Q: The target is a response regulator transcription factor from Telluribacter, possibly just one domain of it.

Target sequence: MSVILVYEDDLHLQELLIQVVRKEFTVCIGKNPQQMQEEVNEVGPALILLDNMMEADVAREVLADYRAETPSPIPVVLFTAHANGASIAEYIGADDYIAKPFQLLELRRKLRELAKKGQ

Starting nanobody: EVQLQESGGGLVQAGGSLRLSCAASGRSISDLVMGWFRQAPGKEREFVAEITAEIDFTYYADSVKGRFTISRDNAKNTVYLQMNSLKPEDTAVYYCAAKELFGAPYDYWGQGTQVTVSS

The two are predicted to dock like this:
């Protein structure tokens, strides 16, 4: 089963994500997004879901470093409640974004779509 | 637009059980996220339990985990909170609430039902 690596501090949302995709994906909760390359190498995910846990400038640097160190980078998707989610995703170099709040079936469909692109 | 009416509150001895009901009208709860909150005198309203549409994901506050169970009956348009092993700390007005999207604020609220747990 393909793995989604998730950087999210909210335990409620972590449990939801695990359950929403359990039939198709294993969710692995990432420990430190600033060590993304190491965690990606260990986990082998099809998709990285990054909550807005870091300042945008820090996230931009982390993603740039990740891509420089990874020959075939996994899609990184920003998971955000920010009104300017698309602009923030572009600034940090994320491949796409998912807005909060959301409908559960729409979230499942989007995650499946994005994870397919990473394979 | 949905209207919510709680029932089933009352006085119960510590260690006892009580089942709260939340009858909804105006629209089906089958595609809503439903929740229970409580407010003790002089305290802020706090989250108790949540059940989502479609996949029946449930989530509980740590203080009630293992003792309370949220459930729904879409045919009766009703949500329940089964409360077991009640403690005096559970004394509060209990509110049913609803929202359309996961991650959004709850928009619809009932009037509340009093639960009093005597030692």
């Amino acid at each position: 089963m393909s793995v989604i690596l998730v950087y999210e501090d909210d335990l409620h949302l972590q449990e939801l994500l695990i359950q929403v995709v359990r039939k198709e994906f294993t969710v692995c909760i990432g420990k430190n997004p600033q060590q993304m390359q190491e965690e990606v190498n260990e986990v082998g995910p099809a998709l990285i879901l990054l909550d807005n846990m870091m300042e945008a400038d820090v996230a931009r640097e982390v993603l740039a470093d990740y891509r420089a160190e990874t020959p075939s980078p996994i899609p990184v998707v920003l998971f955000t409640a920010h009104a300017n989610g698309a602009s923030i995703a572009e600034y940090i170099g994320a491949d796409d974004y998912i807005a909060k709040p959301f409908q559960l079936l729409e979230l499942r469909r989007k995650l499946r779509e994005l994870a397919k692109k990473g394979q | 637009e949905v209207q919510l009416q709680e029932s089933g509150g009352g006085l119960v001895q510590a260690g006892g059980s009580l089942r709260l009901s939340c009858a909804a009208s105006g629209r089906s709860i089958s595609d809503l996220v439903m929740g229970w909150f409580r407010q003790a005198p002089g305290k802020e309203r706090e989250f108790v339990a949540e059940i989502t549409a479609e996949i029946d994901f449930t989530y509980y506050a740590d203080s009630v985990k293992g003792r309370f169970t949220i459930s729904r009956d879409n045919a009766k348009n009703t949500v329940y909170l089964q409360m077991n092993s009640l403690k005096p700390e559970d004394t509060a007005v209990y509110y049913c609430a609803a929202k359309e999207l996961f991650g959004a604020p709850y928009d619809y609220w009932g009037q509340g039902t009093q639960v009093t747990v005597s030692s």

A: All structures and binding effects here are computed predictions, not measurements.

Q: Numbering each chain sequentially, what does p.Phe102Pro do in the nanobody's CDR3?

A: Predicted affinity falls. The binder's Phe102 rests against the target's His12, Leu13, Leu16 and Phe102, and the two phenylalanines share a backbone hydrogen bond. With proline, the complex cannot be modelled reliably. This design may depend on the ring's broad contact.

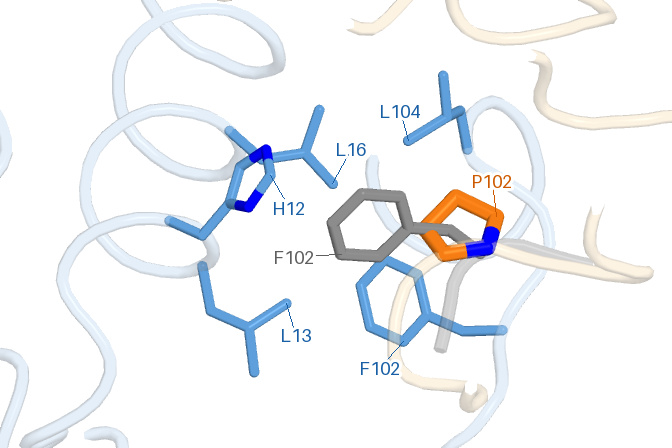
The p.Phe102Pro site near target His12, Leu16 and Phe102, with the old side chain gray, the new one orange and target residues blue. Here and below, any dashes link polar atoms that lie close in one sampled model; some don't hold up in repeat predictions, and the text doesn't count them.

Q: And p.Phe102Ile?

A: It is a poorer predicted binder, again with uncertain placement. Isoleucine is hydrophobic too, so that property alone seems unable to replace the ring. Phe102 stays.

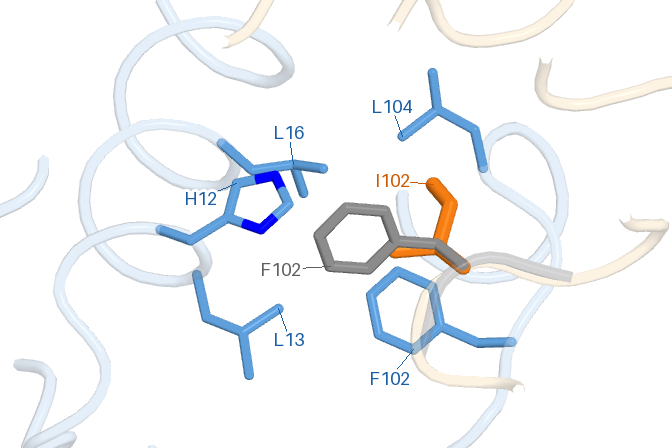
The p.Phe102Ile mutation with target His12, Leu13, Leu16 and Phe102.

Q: What about p.Gly103Ser, next door?

A: Predicted affinity drops. Glycine only grazes the target's Pro101, and the serine variant has no dependable binding geometry, so contacts offer no explanation.

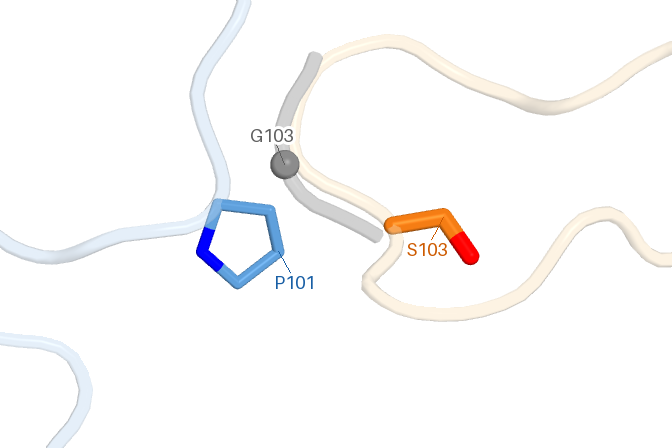
The p.Gly103Ser variant laid onto the earlier design's pose, beside target Pro101.

Q: How does p.Phe57Glu fare in CDR2?

A: It makes a poorer predicted binder. Phe57 lies across the target's helical residues His12, Glu15, Leu16 and Gln19. The variant's position is uncertain, but glutamate plausibly gives up nonpolar cover while bringing negative charge near Glu15.

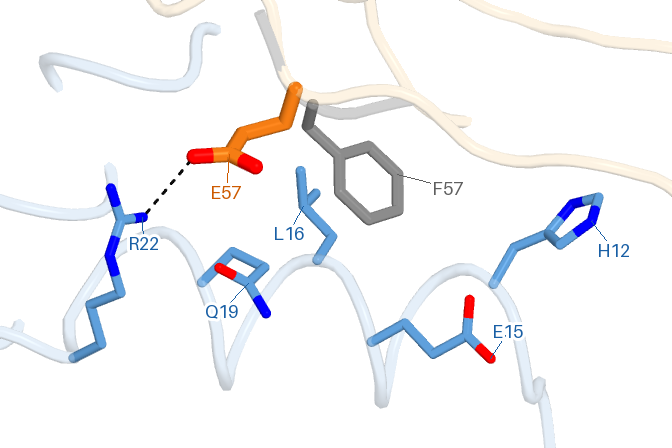
The p.Phe57Glu mutation with target His12, Glu15, Leu16 and Gln19.

Q: Back in CDR3, what comes of p.Gly103Ile?

A: Predicted affinity is about the same. Isoleucine reaches the target's Leu13, Pro101 and Phe102, and the binder's Phe102 gains contact with target Leu104. There is evidently room for a side chain, but filling it brings no clear benefit. The starting sequence remains the working design.

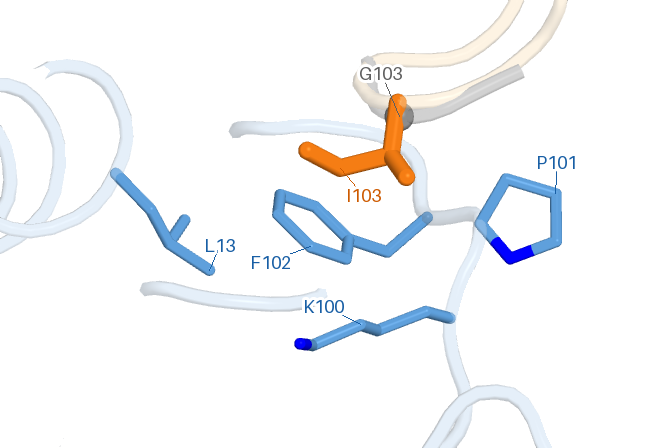
The p.Gly103Ile mutation with target Leu13, Pro101 and Phe102.

Q: What happens with p.Thr52Ile in CDR2?

A: Predicted affinity rises sharply. Both threonine and isoleucine touch the target's Leu104, but isoleucine trades a hydroxyl for hydrocarbon, which probably suits that leucine better. The backbones of binder Ile55 and Asp56 also gain hydrogen bonds to target Gln19, suggesting a better seated loop. This becomes the working design.

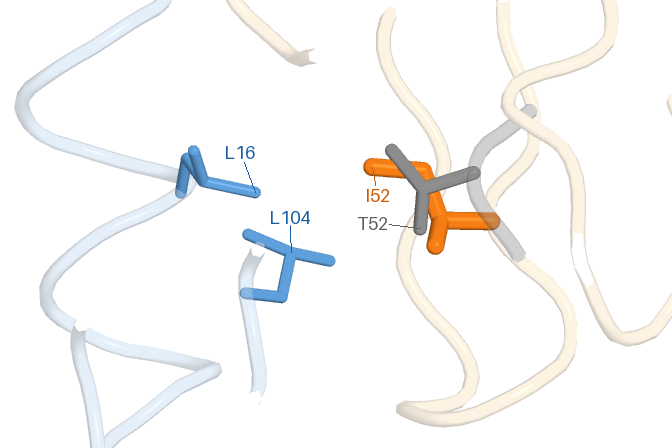
The p.Thr52Ile mutation with target Leu16 and Leu104.

Q: With Ile52 in place, what does p.Phe102Pro do?

A: This time it gives a better predicted binder, and it is carried forward. Proline gives up the ring's contacts with target His12, Leu13 and Leu16, but still touches target Phe102 and keeps the backbone hydrogen bond to it. The binder's framework Phe47 and CDR2 Glu50 now lean against His12, while Ile52 eases away from Leu104.

Only Ile52 distinguishes this from the first step, so the mutation's effect depends on its background. Perhaps a firmer CDR2 makes the ring dispensable, letting proline's rigidity pay off.

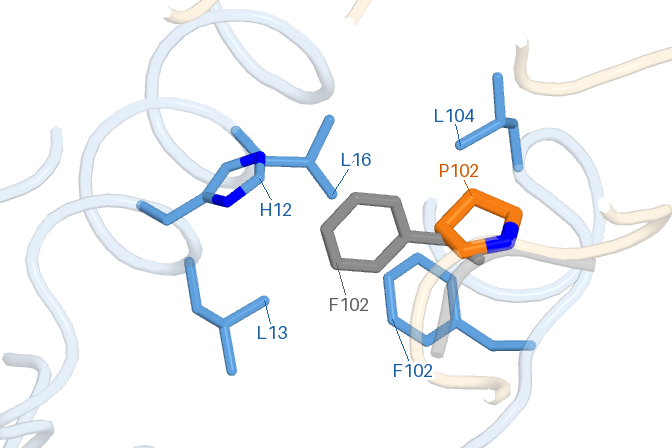
The p.Phe102Pro mutation with target His12, Leu13, Leu16 and Phe102.

Q: What follows from p.Ile52Tyr?

A: Predicted affinity falls steeply. Ile52 now only brushes the target's Leu16 and Leu104. Tyrosine presses against Leu16, but binder Phe47 loses His12, and binder Ile55 loses its contact and hydrogen bond with Gln19. The large ring probably displaces its neighbors.

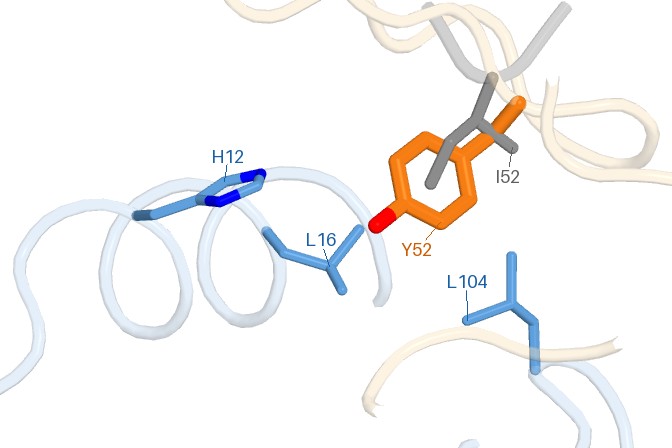
The p.Ile52Tyr mutation with target His12, Leu16 and Leu104.

Q: And p.Ile52Gln?

A: The result is a much poorer predicted binder. Glutamine skims the same two target leucines, so the contacts do not explain it. A polar amide may be ill suited to this oily spot, which would fit isoleucine's advantage over threonine.

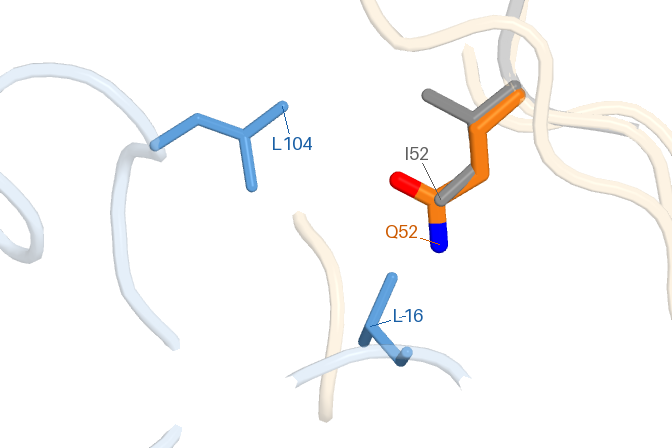
The p.Ile52Gln mutation with target Leu16 and Leu104.

Q: How does p.Gly103Lys turn out?

A: Predicted affinity drops a long way. Where glycine hardly meets the target, lysine forms a salt bridge with its Asp10 and touches Leu13, Lys100 and Phe102. Crowding beside Lys100 or a strained loop could outweigh the bridge. Since serine, isoleucine and lysine all fail to improve on glycine, it stays.

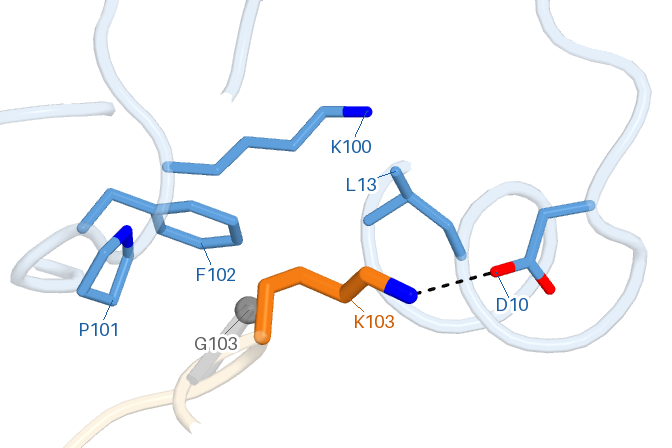
The p.Gly103Lys mutation with target Asp10, Leu13, Lys100 and Phe102.

Q: What about p.Ile55Trp in CDR2?

A: That is a far poorer predicted binder. Ile55 sits against the target's Gln19, Val20 and Leu104, with a backbone hydrogen bond to Gln19. Tryptophan keeps Val20 and Leu104 and adds Leu105 and Arg108, while binder Ile52 regains Leu104. Both links to Gln19 vanish, however, and they seem to matter more than the added surface.

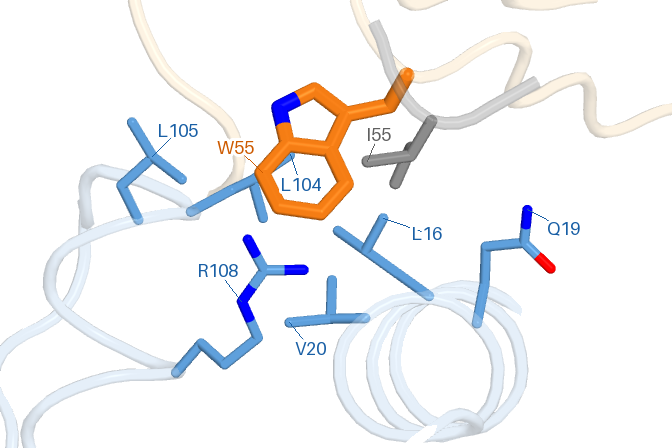
The p.Ile55Trp mutation with target Gln19, Val20, Leu104, Leu105 and Arg108.

Q: What is the effect of p.Pro102Thr?

A: Predicted affinity falls heavily. Threonine keeps proline's contact and backbone hydrogen bond with target Phe102, and adds Leu16 and Leu104. The contacts do not account for the loss. In this background, proline's hold on the loop's shape may be what counts.

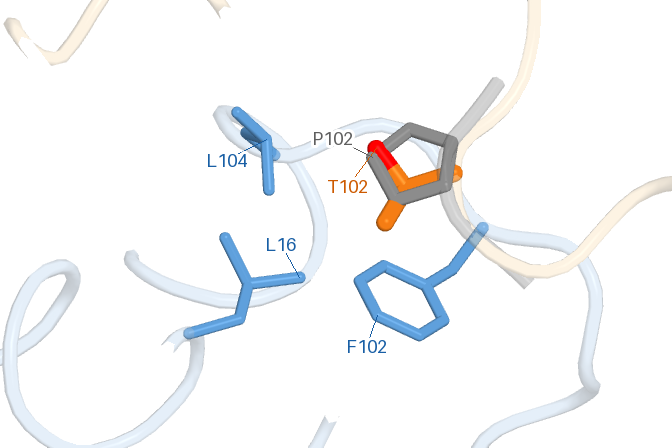
The p.Pro102Thr mutation with target Leu16, Phe102 and Leu104.

Q: And p.Tyr59Asp in CDR2?

A: It yields a much poorer predicted binder, with no trustworthy placement. Tyr59 covers the target's Leu11, His12 and Glu15. Aspartate is probably too short to do the same, and Glu15 may repel it.

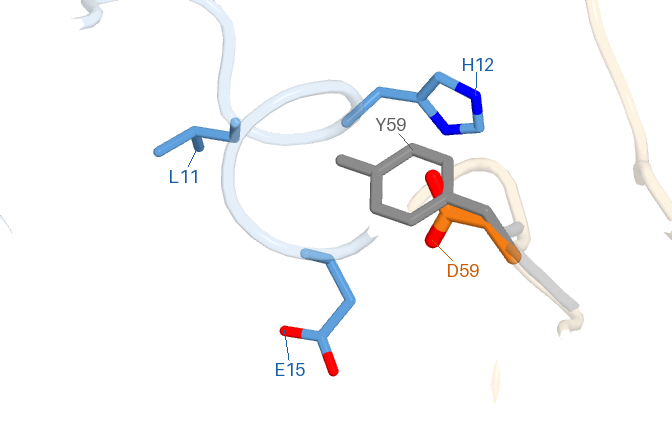
The p.Tyr59Asp mutation with target Leu11, His12 and Glu15.

Q: What does p.Leu101Trp do in CDR3?

A: Predicted affinity declines. Leucine nestles against the target's loop of Pro101, Phe102 and Gln103, whereas tryptophan retains only Gln103. The bulkier side chain apparently cannot settle into the same place.

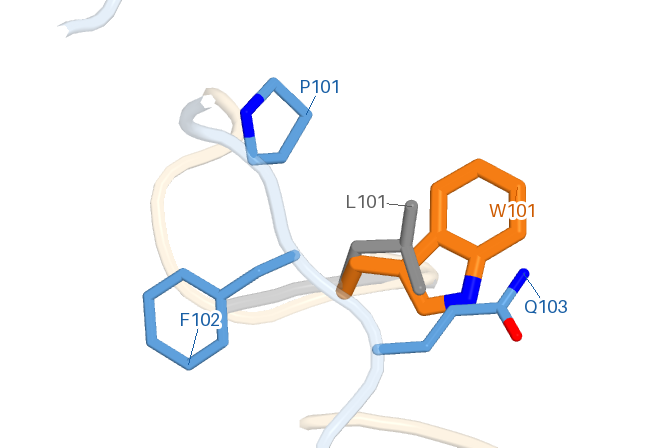
The p.Leu101Trp mutation with target Pro101, Phe102 and Gln103.

Q: How about p.Ala104Lys, in the same binder loop?

A: Predicted affinity hardly moves. Alanine and lysine both touch the target's Pro101, and the flexible chain may simply carry its charge into solvent. The working design keeps alanine.

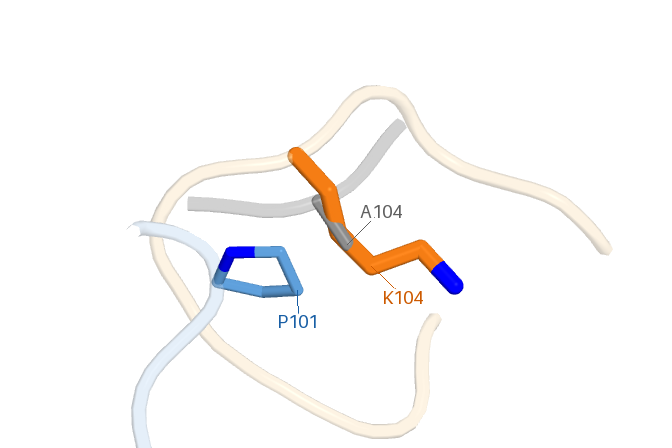
The p.Ala104Lys mutation beside target Pro101.

Q: What comes of p.Phe57Leu?

A: Predicted affinity falls sharply, and the variant cannot be placed with confidence. Leucine is nonpolar but lacks the flat ring that spans target His12, Glu15, Leu16 and Gln19. Together with the glutamate result, this suggests that the ring's shape and reach matter.

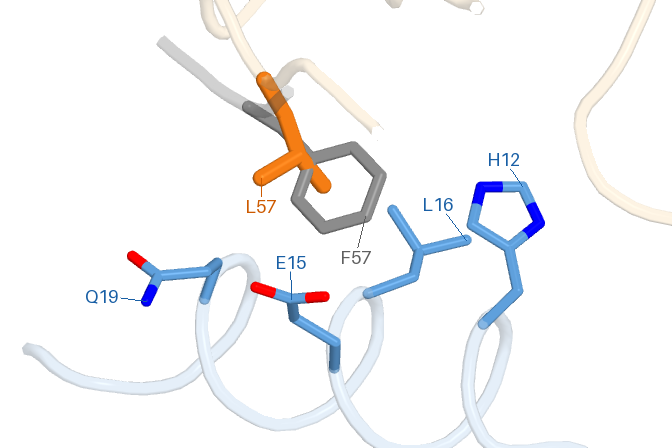
The p.Phe57Leu mutation with target His12, Glu15, Leu16 and Gln19.

Q: And p.Ala104Phe?

A: It is a far poorer predicted binder. Phenylalanine touches target Pro101 just as alanine does, so the contacts leave the cause open. A rigid ring may be harder to accommodate than lysine's pliable chain.

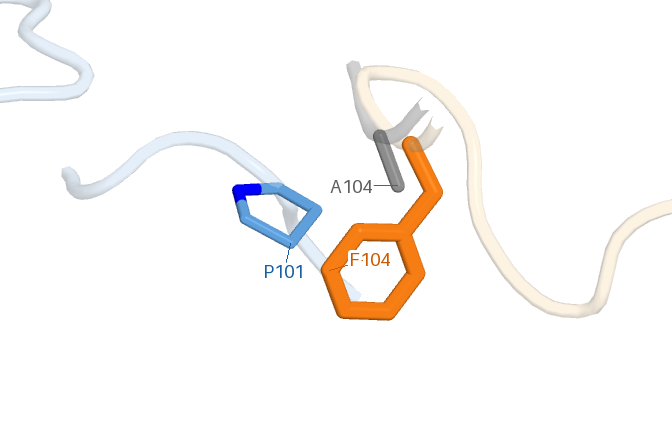
The p.Ala104Phe mutation beside target Pro101.

Q: Which design is best overall?

A: The one carrying p.Thr52Ile + p.Phe102Pro. It is a far better predicted binder than the start, and its interface is modelled with confidence.

Final sequence: EVQLQESGGGLVQAGGSLRLSCAASGRSISDLVMGWFRQAPGKEREFVAEIIAEIDFTYYADSVKGRFTISRDNAKNTVYLQMNSLKPEDTAVYYCAAKELPGAPYDYWGQGTQVTVSS

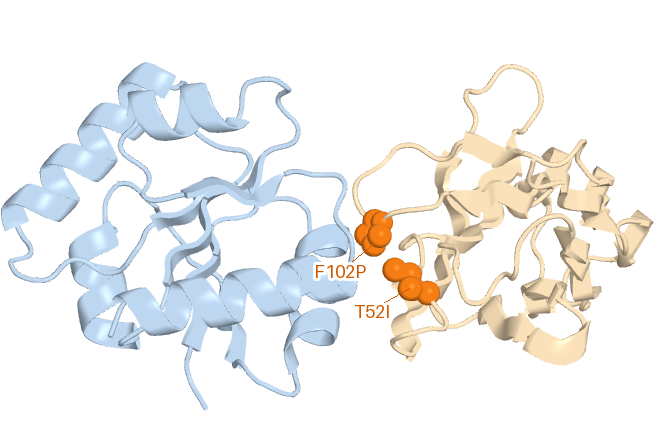
The final complex, with the target pale blue, the binder pale orange and the side chains of p.Thr52Ile + p.Phe102Pro as orange spheres.

Q: What does this target want from a binder?

A: The predictions favor aromatic rings at binder positions 57 and 59, covering the target helix from Leu11 to Gln19, with binder Phe47 and Glu50 also meeting His12. They favor moderately sized hydrophobic residues near target Leu104: isoleucine at 52, and isoleucine at 55, whose backbone bonds to Gln19.

Against the target's Pro101 to Gln103 loop, they favor binder Leu101 and a backbone hydrogen bond from position 102, where proline is preferred once Ile52 is present. Glycine suffices at binder position 103, and alanine or lysine at 104.

The predictions disfavor acidic replacements for the rings near target Glu15, leucine at binder position 57, polar residues at 52, lysine or serine at 103, and bulky aromatics at 52, 55, 101 or 104. Extra contacts alone do not make a better predicted binder, especially when they cost the hold on Gln19.